Designing a minibinder for an OmpR/PhoB-type domain-containing protein

A leucine on one of the target's strands sits in the middle of this site, with binder strands running along either side. The target is an OmpR/PhoB-type domain-containing protein from Mycobacteriales, and the binder has 64 residues. All structures and binding outcomes here are computed predictions, and none has been measured in an assay.

Target sequence: MYQGRSDAATRAILVVEIPEFPADMRDRAVALMDEFGEYLRYRMPEIKVAKTVIAGAAAGPAPVPTVGLSIDRLTRQVKVDGELIGLAYKEFELLAYLAQHPRRIVSRGELIENVWDNEFASLRTIDTHVRRIRVKLGRHAMTLTTVRGKGYRFDPHPSTRFRGQRPIRSA

Starting binder: MRVYFHLDLKNEDRGKFDFDEFVEEEVEKLEEIAKPSGFSVETYFYKDGNILIIVFVFYPLKRR

That leucine is L14. Binder strands 1 and 3 pair with the target strand carrying it, while the binder's helix lies against target residues such as F36 and Y39. Each step makes substitutions in the running best, initially the starting binder, and is compared with it.

1. Q: Binder helix residue I33 touches target L32 and F36, and S37 has a backbone hydrogen bond with target R28. How is predicted binding affected by I33M and S37K? A: It isn't, really, so neither is kept. M33 and K37 both reach target E35, the lysine through a salt bridge. Such an exposed charge pair may gain little over contact with water.

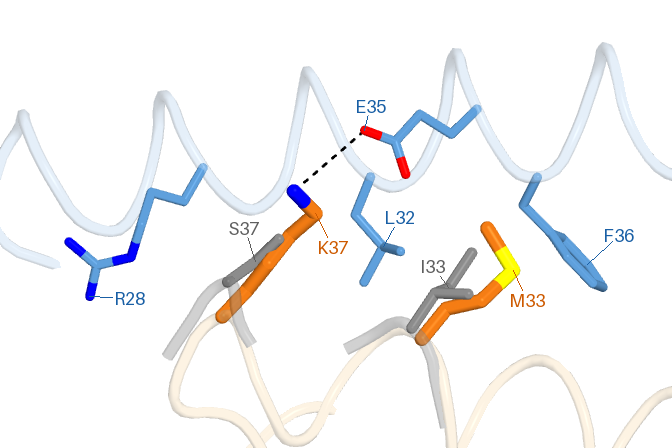
I33M and S37K near target R28, L32, E35 and F36, with old side chains gray, new ones orange and target residues blue. The close-ups each come from a single predicted structure, whose polar contacts are dashed; only those that persist from model to model count as bonds in the text.

2. Q: Binder V3, in strand 1, rests against target K51 and V53. Is this binder improved by V3R? A: It appears not; predicted binding is about the same, and V3 stays. The binder repositions, and R3 forms a salt bridge with target D34. Binder R2 loses its backbone bond to target I54, so gains and losses may cancel.

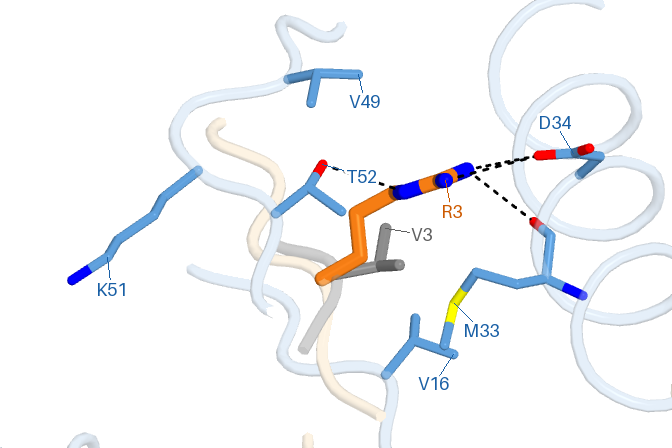
V3R with target M33, D34, K51 and T52.

3. Q: Binder L52, in strand 3, contacts target A9 and A12. True or false: L52G would boost predicted affinity. A: False; it goes down. Glycine keeps the backbone bonds to target R11 and I13 but cannot cover the alanines, and binder F19 loses contacts too. Strand pairing seems to need side-chain support here.

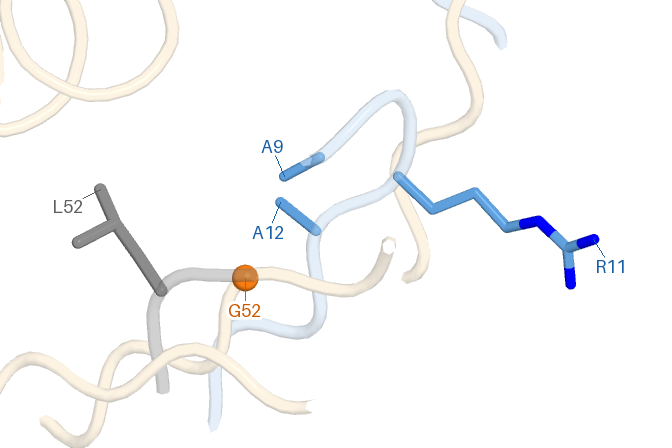
L52G with target A9, R11 and A12.

4. Q: Binder R2 forms a salt bridge with target E17, while helix residue E26 forms one with target R43 and hydrogen-bonds to target Y39. Suppose someone swapped in R2E and E26L. Would that upgrade predicted binding? A: No, it is a large downgrade, with no dependable placement of the binder. E2 would face a like charge and L26 cannot form a salt bridge, so either could be responsible.

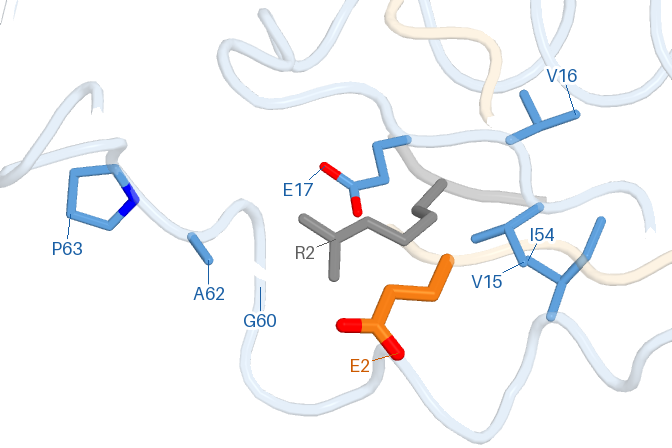
R2E with target V15, E17, A62 and P63.

5. Q: Binder F5 nestles among target L14, V16, M33, F36 and G37, and K47, in strand 2, touches target D7 and A9. Imagine a version differing only by F5W and K47F. How would its predicted affinity compare? A: Far lower, and the complex cannot be modelled reliably. Tryptophan may overfill the pocket, although K47F also removes a hydrogen bond donor and could share the blame.

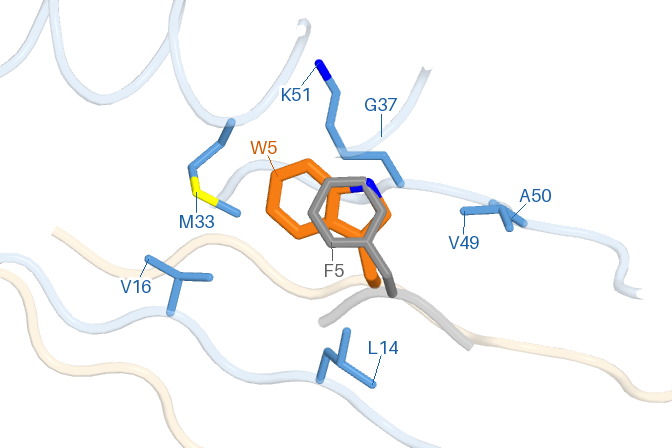
F5W with target L14, V16, M33 and G37.

6. Q: Binder L7, in strand 1, lies among target A12, L14, I47 and V49. Does L7R reduce predicted affinity? A: Yes, sharply, leaving the binder's position uncertain. Arginine probably forces a charge into nonpolar surroundings that cannot compensate for the water it sheds.

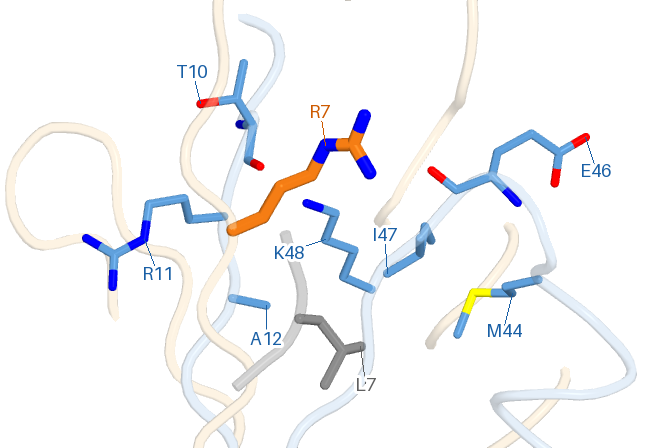
L7R, laid onto the earlier pose, with target A12, M44 and I47.

7. Q: Binder loop residue D18 has no lasting target contact, and helix residue E31 forms a salt bridge with target R166. How is predicted binding affected by D18N and E31L? A: Hardly at all, and the running best stands. Neither new residue holds on to the target, suggesting that this salt bridge is dispensable.

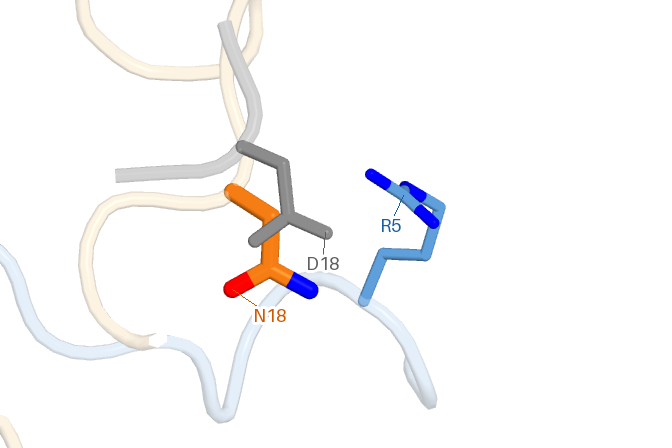
D18N with target R5.

8. Q: Binder M1 fits against target I18, V30 and V53. Is this binder improved by M1F? A: It appears not; predicted binding worsens. F1 keeps those neighbours and adds target A55, so its contacts do not explain the decline. Flexible methionine may simply fit better than a rigid ring.

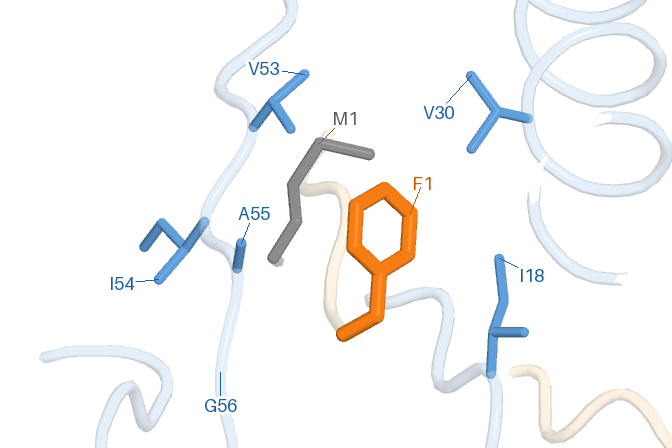
M1F with target I18, V30, V53 and A55.

9. Q: Binder M1 occupies that same nonpolar patch, and loop residue D13 touches target E46. True or false: M1E with D13L would boost predicted affinity. A: False; it falls steeply, and no trustworthy arrangement emerges. A carboxylate among nonpolar side chains is a plausible cause, but D13L is not tested separately.

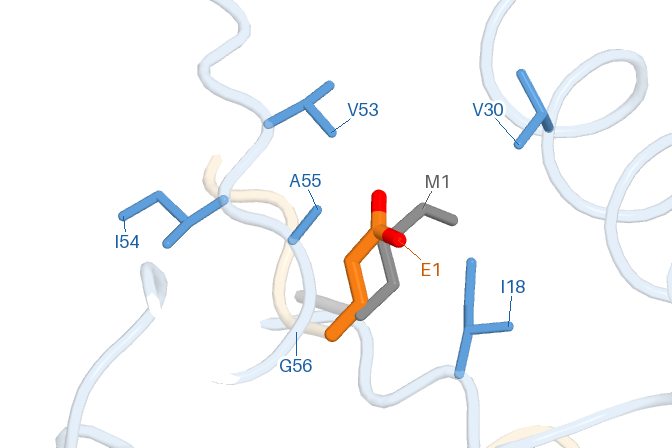
M1E, laid onto the earlier pose, with target I18, V30 and V53.

10. Q: In binder strand 3, F56 touches target L14 and V16, and F58 touches target V16, F21, L32 and M33. Suppose someone swapped in F56I and F58L. Would that upgrade predicted binding? A: Yes, and this becomes the running best. I56 keeps its predecessor's contacts, L58 moves to target I18, and binder V3 gains target M33. Smaller side chains may ease crowding, though neither substitution can be credited alone.

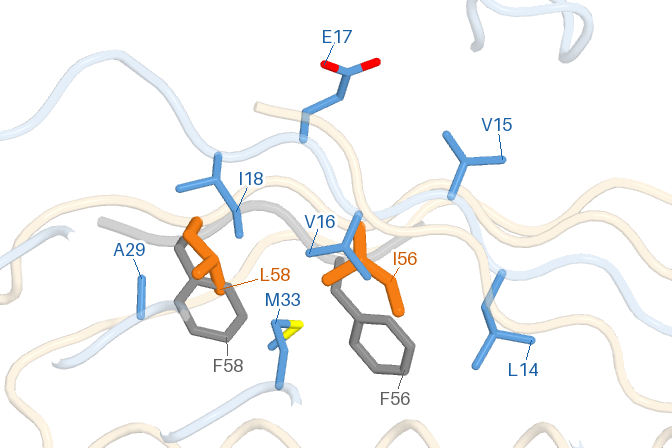
F56I and F58L with target L14, V16, I18 and M33.

11. Q: Binder helix residue L30 contacts target L32 and F36, and F39, in strand 2, contacts target F21, M25, R28 and A29. Imagine a version differing only by L30E and F39Y. How would its predicted affinity compare? A: Much lower. E30 retains only target F36, and the new tyrosine only target M25. Both add polarity to a largely hydrophobic face, and either might loosen it.

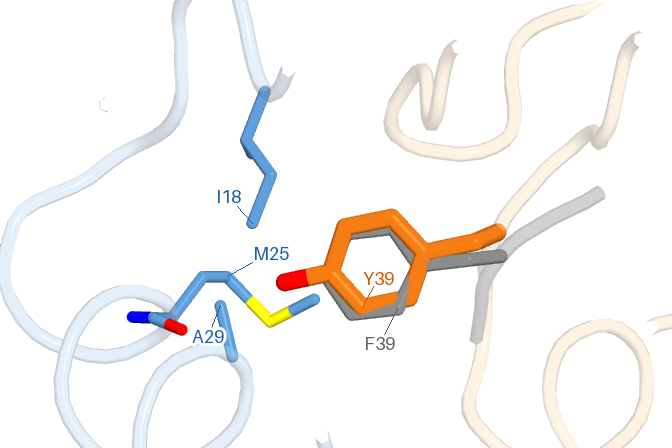
F39Y with target I18, M25 and A29.

12. Q: Binder I56 touches target L14 and V16. Does I56K reduce predicted affinity? A: No, it raises it, giving a new running best. K56 keeps target L14 and the backbone bonds to target V15 and E17, but lets go of V16. Binder L30 gains target M33, and E26 gains target M44. Lysine's hydrocarbon stem may serve for packing, but with no salt bridge to the target, the gain is not clearly explained.

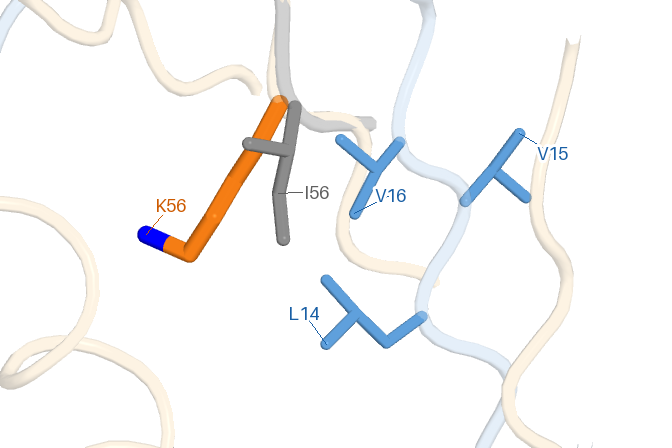
I56K with target L14, V15 and V16.

13. Q: Binder loop residue E12 grazes target R5, and I54, in strand 3, leans on target L14. How is predicted binding affected by E12Q and I54A? A: Negatively. Q12 finds no regular partner, while A54 still touches target L14 and keeps its backbone bonds. Alanine probably covers the leucine less fully, though E12Q may contribute.

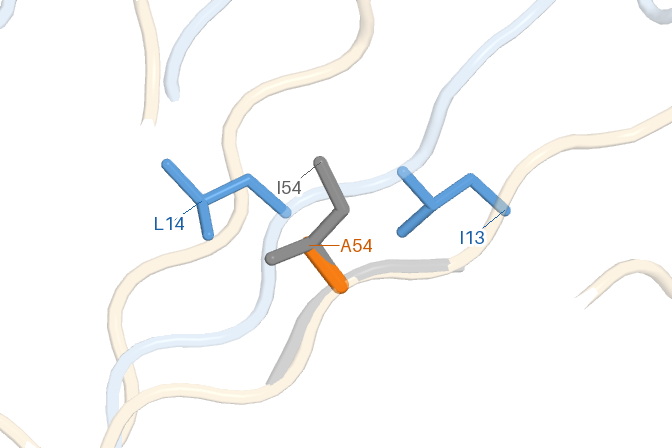
I54A with target I13 and L14.

14. Q: In binder strand 2, F45 brushes target T160, R161 and F162, and D48 brushes target R103. Is this binder improved by F45W and D48E? A: It appears so; predicted binding strengthens, and both join the running best. W45 lightly meets target R161, F162 and R166, and E48 skims target P158. Such faint contacts do not account for the improvement or show which substitution matters.

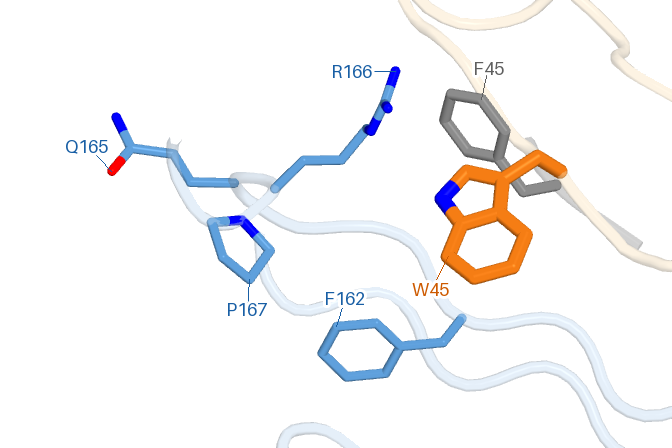
F45W with target F162, Q165, R166 and P167.

15. Q: Binder L9 touches target T10 and E46 and has a backbone bond to T10, whereas Y59, in strand 3, has no stable partner. True or false: L9D with Y59M would boost predicted affinity. A: False; it goes down. M59 stays unengaged, and D9 loses target T10 and only grazes E46, which may repel it. Binder E42 and Y44 also lose target R163.

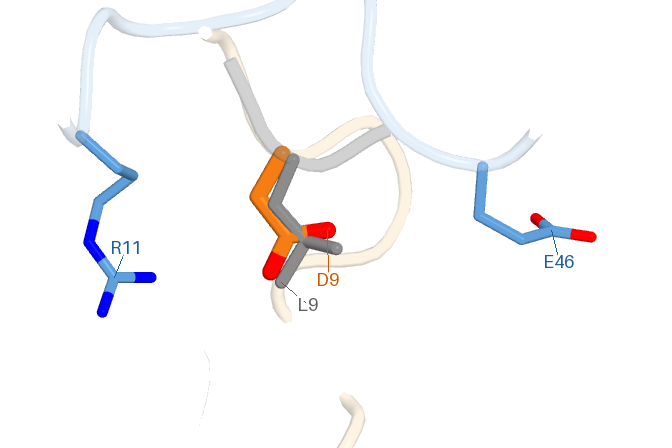
L9D with target R11 and E46.

16. Q: Binder helix residue E28 now forms a salt bridge with target R166. Suppose someone swapped in E28Q. Would that upgrade predicted binding? A: No, it is a downgrade. Q28 hydrogen-bonds to target R163 instead, while binder E42 and Y44 lose that arginine. A negative charge probably suits this arginine-rich stretch better than a neutral amide.

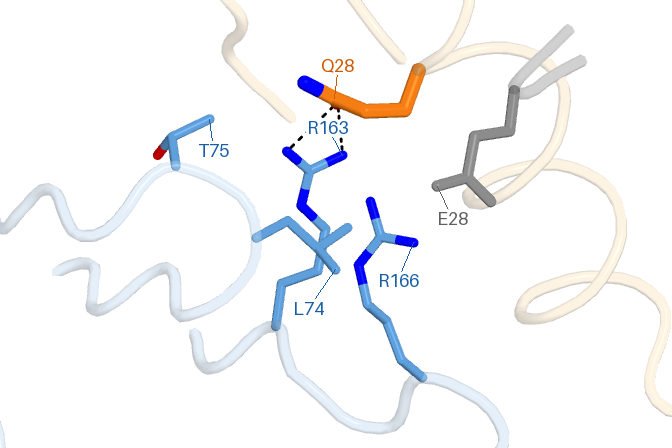
E28Q with target R163 and R166.

17. Q: Binder I54 rests on target L14. Imagine a version differing only by I54E. How would its predicted affinity compare? A: Far lower. E54 keeps the backbone bonds to target I13 and V15 and still meets L14, probably burying a charge against it. Together with step 13, this suggests a need for nonpolar bulk here.

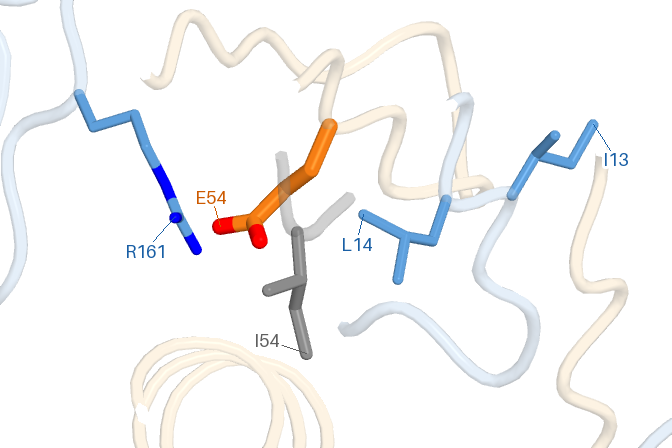
I54E with target I13, L14 and R161.

18. Q: In the binder helix, E21 grazes target R169, and E26 engages target Y39, R43 and M44. Do E21R and E26D reduce predicted affinity? A: Yes, greatly. D26 preserves the hydrogen bond and salt bridge but loses target M44, while R21 lands near the like charge of target R43. Repulsion, shorter reach or both may be responsible.

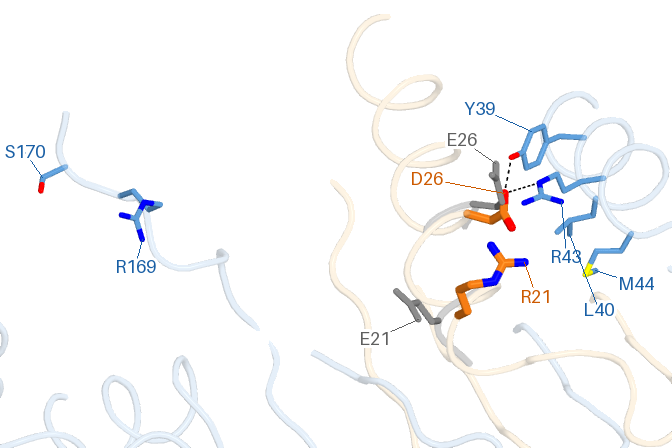
E21R and E26D with target Y39, R43, M44 and R169.

19. Q: Binder L30 contacts target L32, M33 and F36, and L52 contacts target A12. How is predicted binding affected by L30R and L52I? A: Very negatively. The binder settles differently, and R30 makes no lasting contact, while I52 keeps target A12 and adds A9. As in step 11, a charge at position 30 is the likelier culprit, though it is never tested alone.

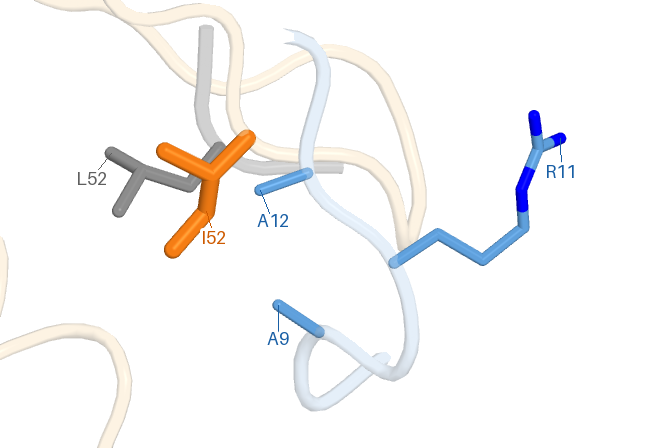
L52I with target A9, R11 and A12.

The overall best comes from step 14 and carries F45W, D48E, F56K and F58L relative to the start. It is predicted to bind far better than the starting binder, with a confidently modelled interface.

Final binder: MRVYFHLDLKNEDRGKFDFDEFVEEEVEKLEEIAKPSGFSVETYWYKEGNILIIVKVLYPLKRR

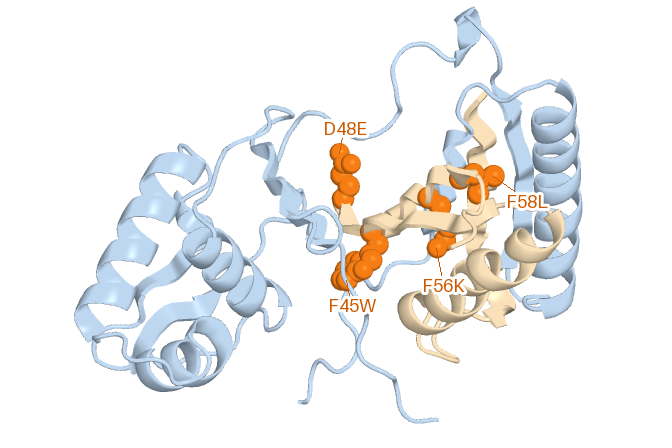
The whole final complex, with the target pale blue, the binder pale orange and side chains that differ from the start as orange spheres.

The predictions favor a binder whose strands 1 and 3 pair with target residues 10 to 18, with strand 1 also pairing along target residues 48 to 54. Nonpolar side chains support this pairing: methionine at binder position 1, leucine at 7, isoleucine at 54 and a side chain of leucine's size at 52. Binder F5, L9, L30 and F39 also look worth keeping, though they change only in pairs. Lysine is favored at 56, alongside leucine at 58, and W45 with E48 helps for unclear reasons.

Around this core, the predictions favor complementary charges, most clearly binder E28 facing target R166, and more tentatively binder R2 facing target E17 and binder E26 facing target R43. They disfavor charges at binder positions 7 and 54, and probably 1 and 30, as well as phenylalanine at 1 and glycine at 52. The salt bridges added at positions 3 and 37 bring no predicted gain.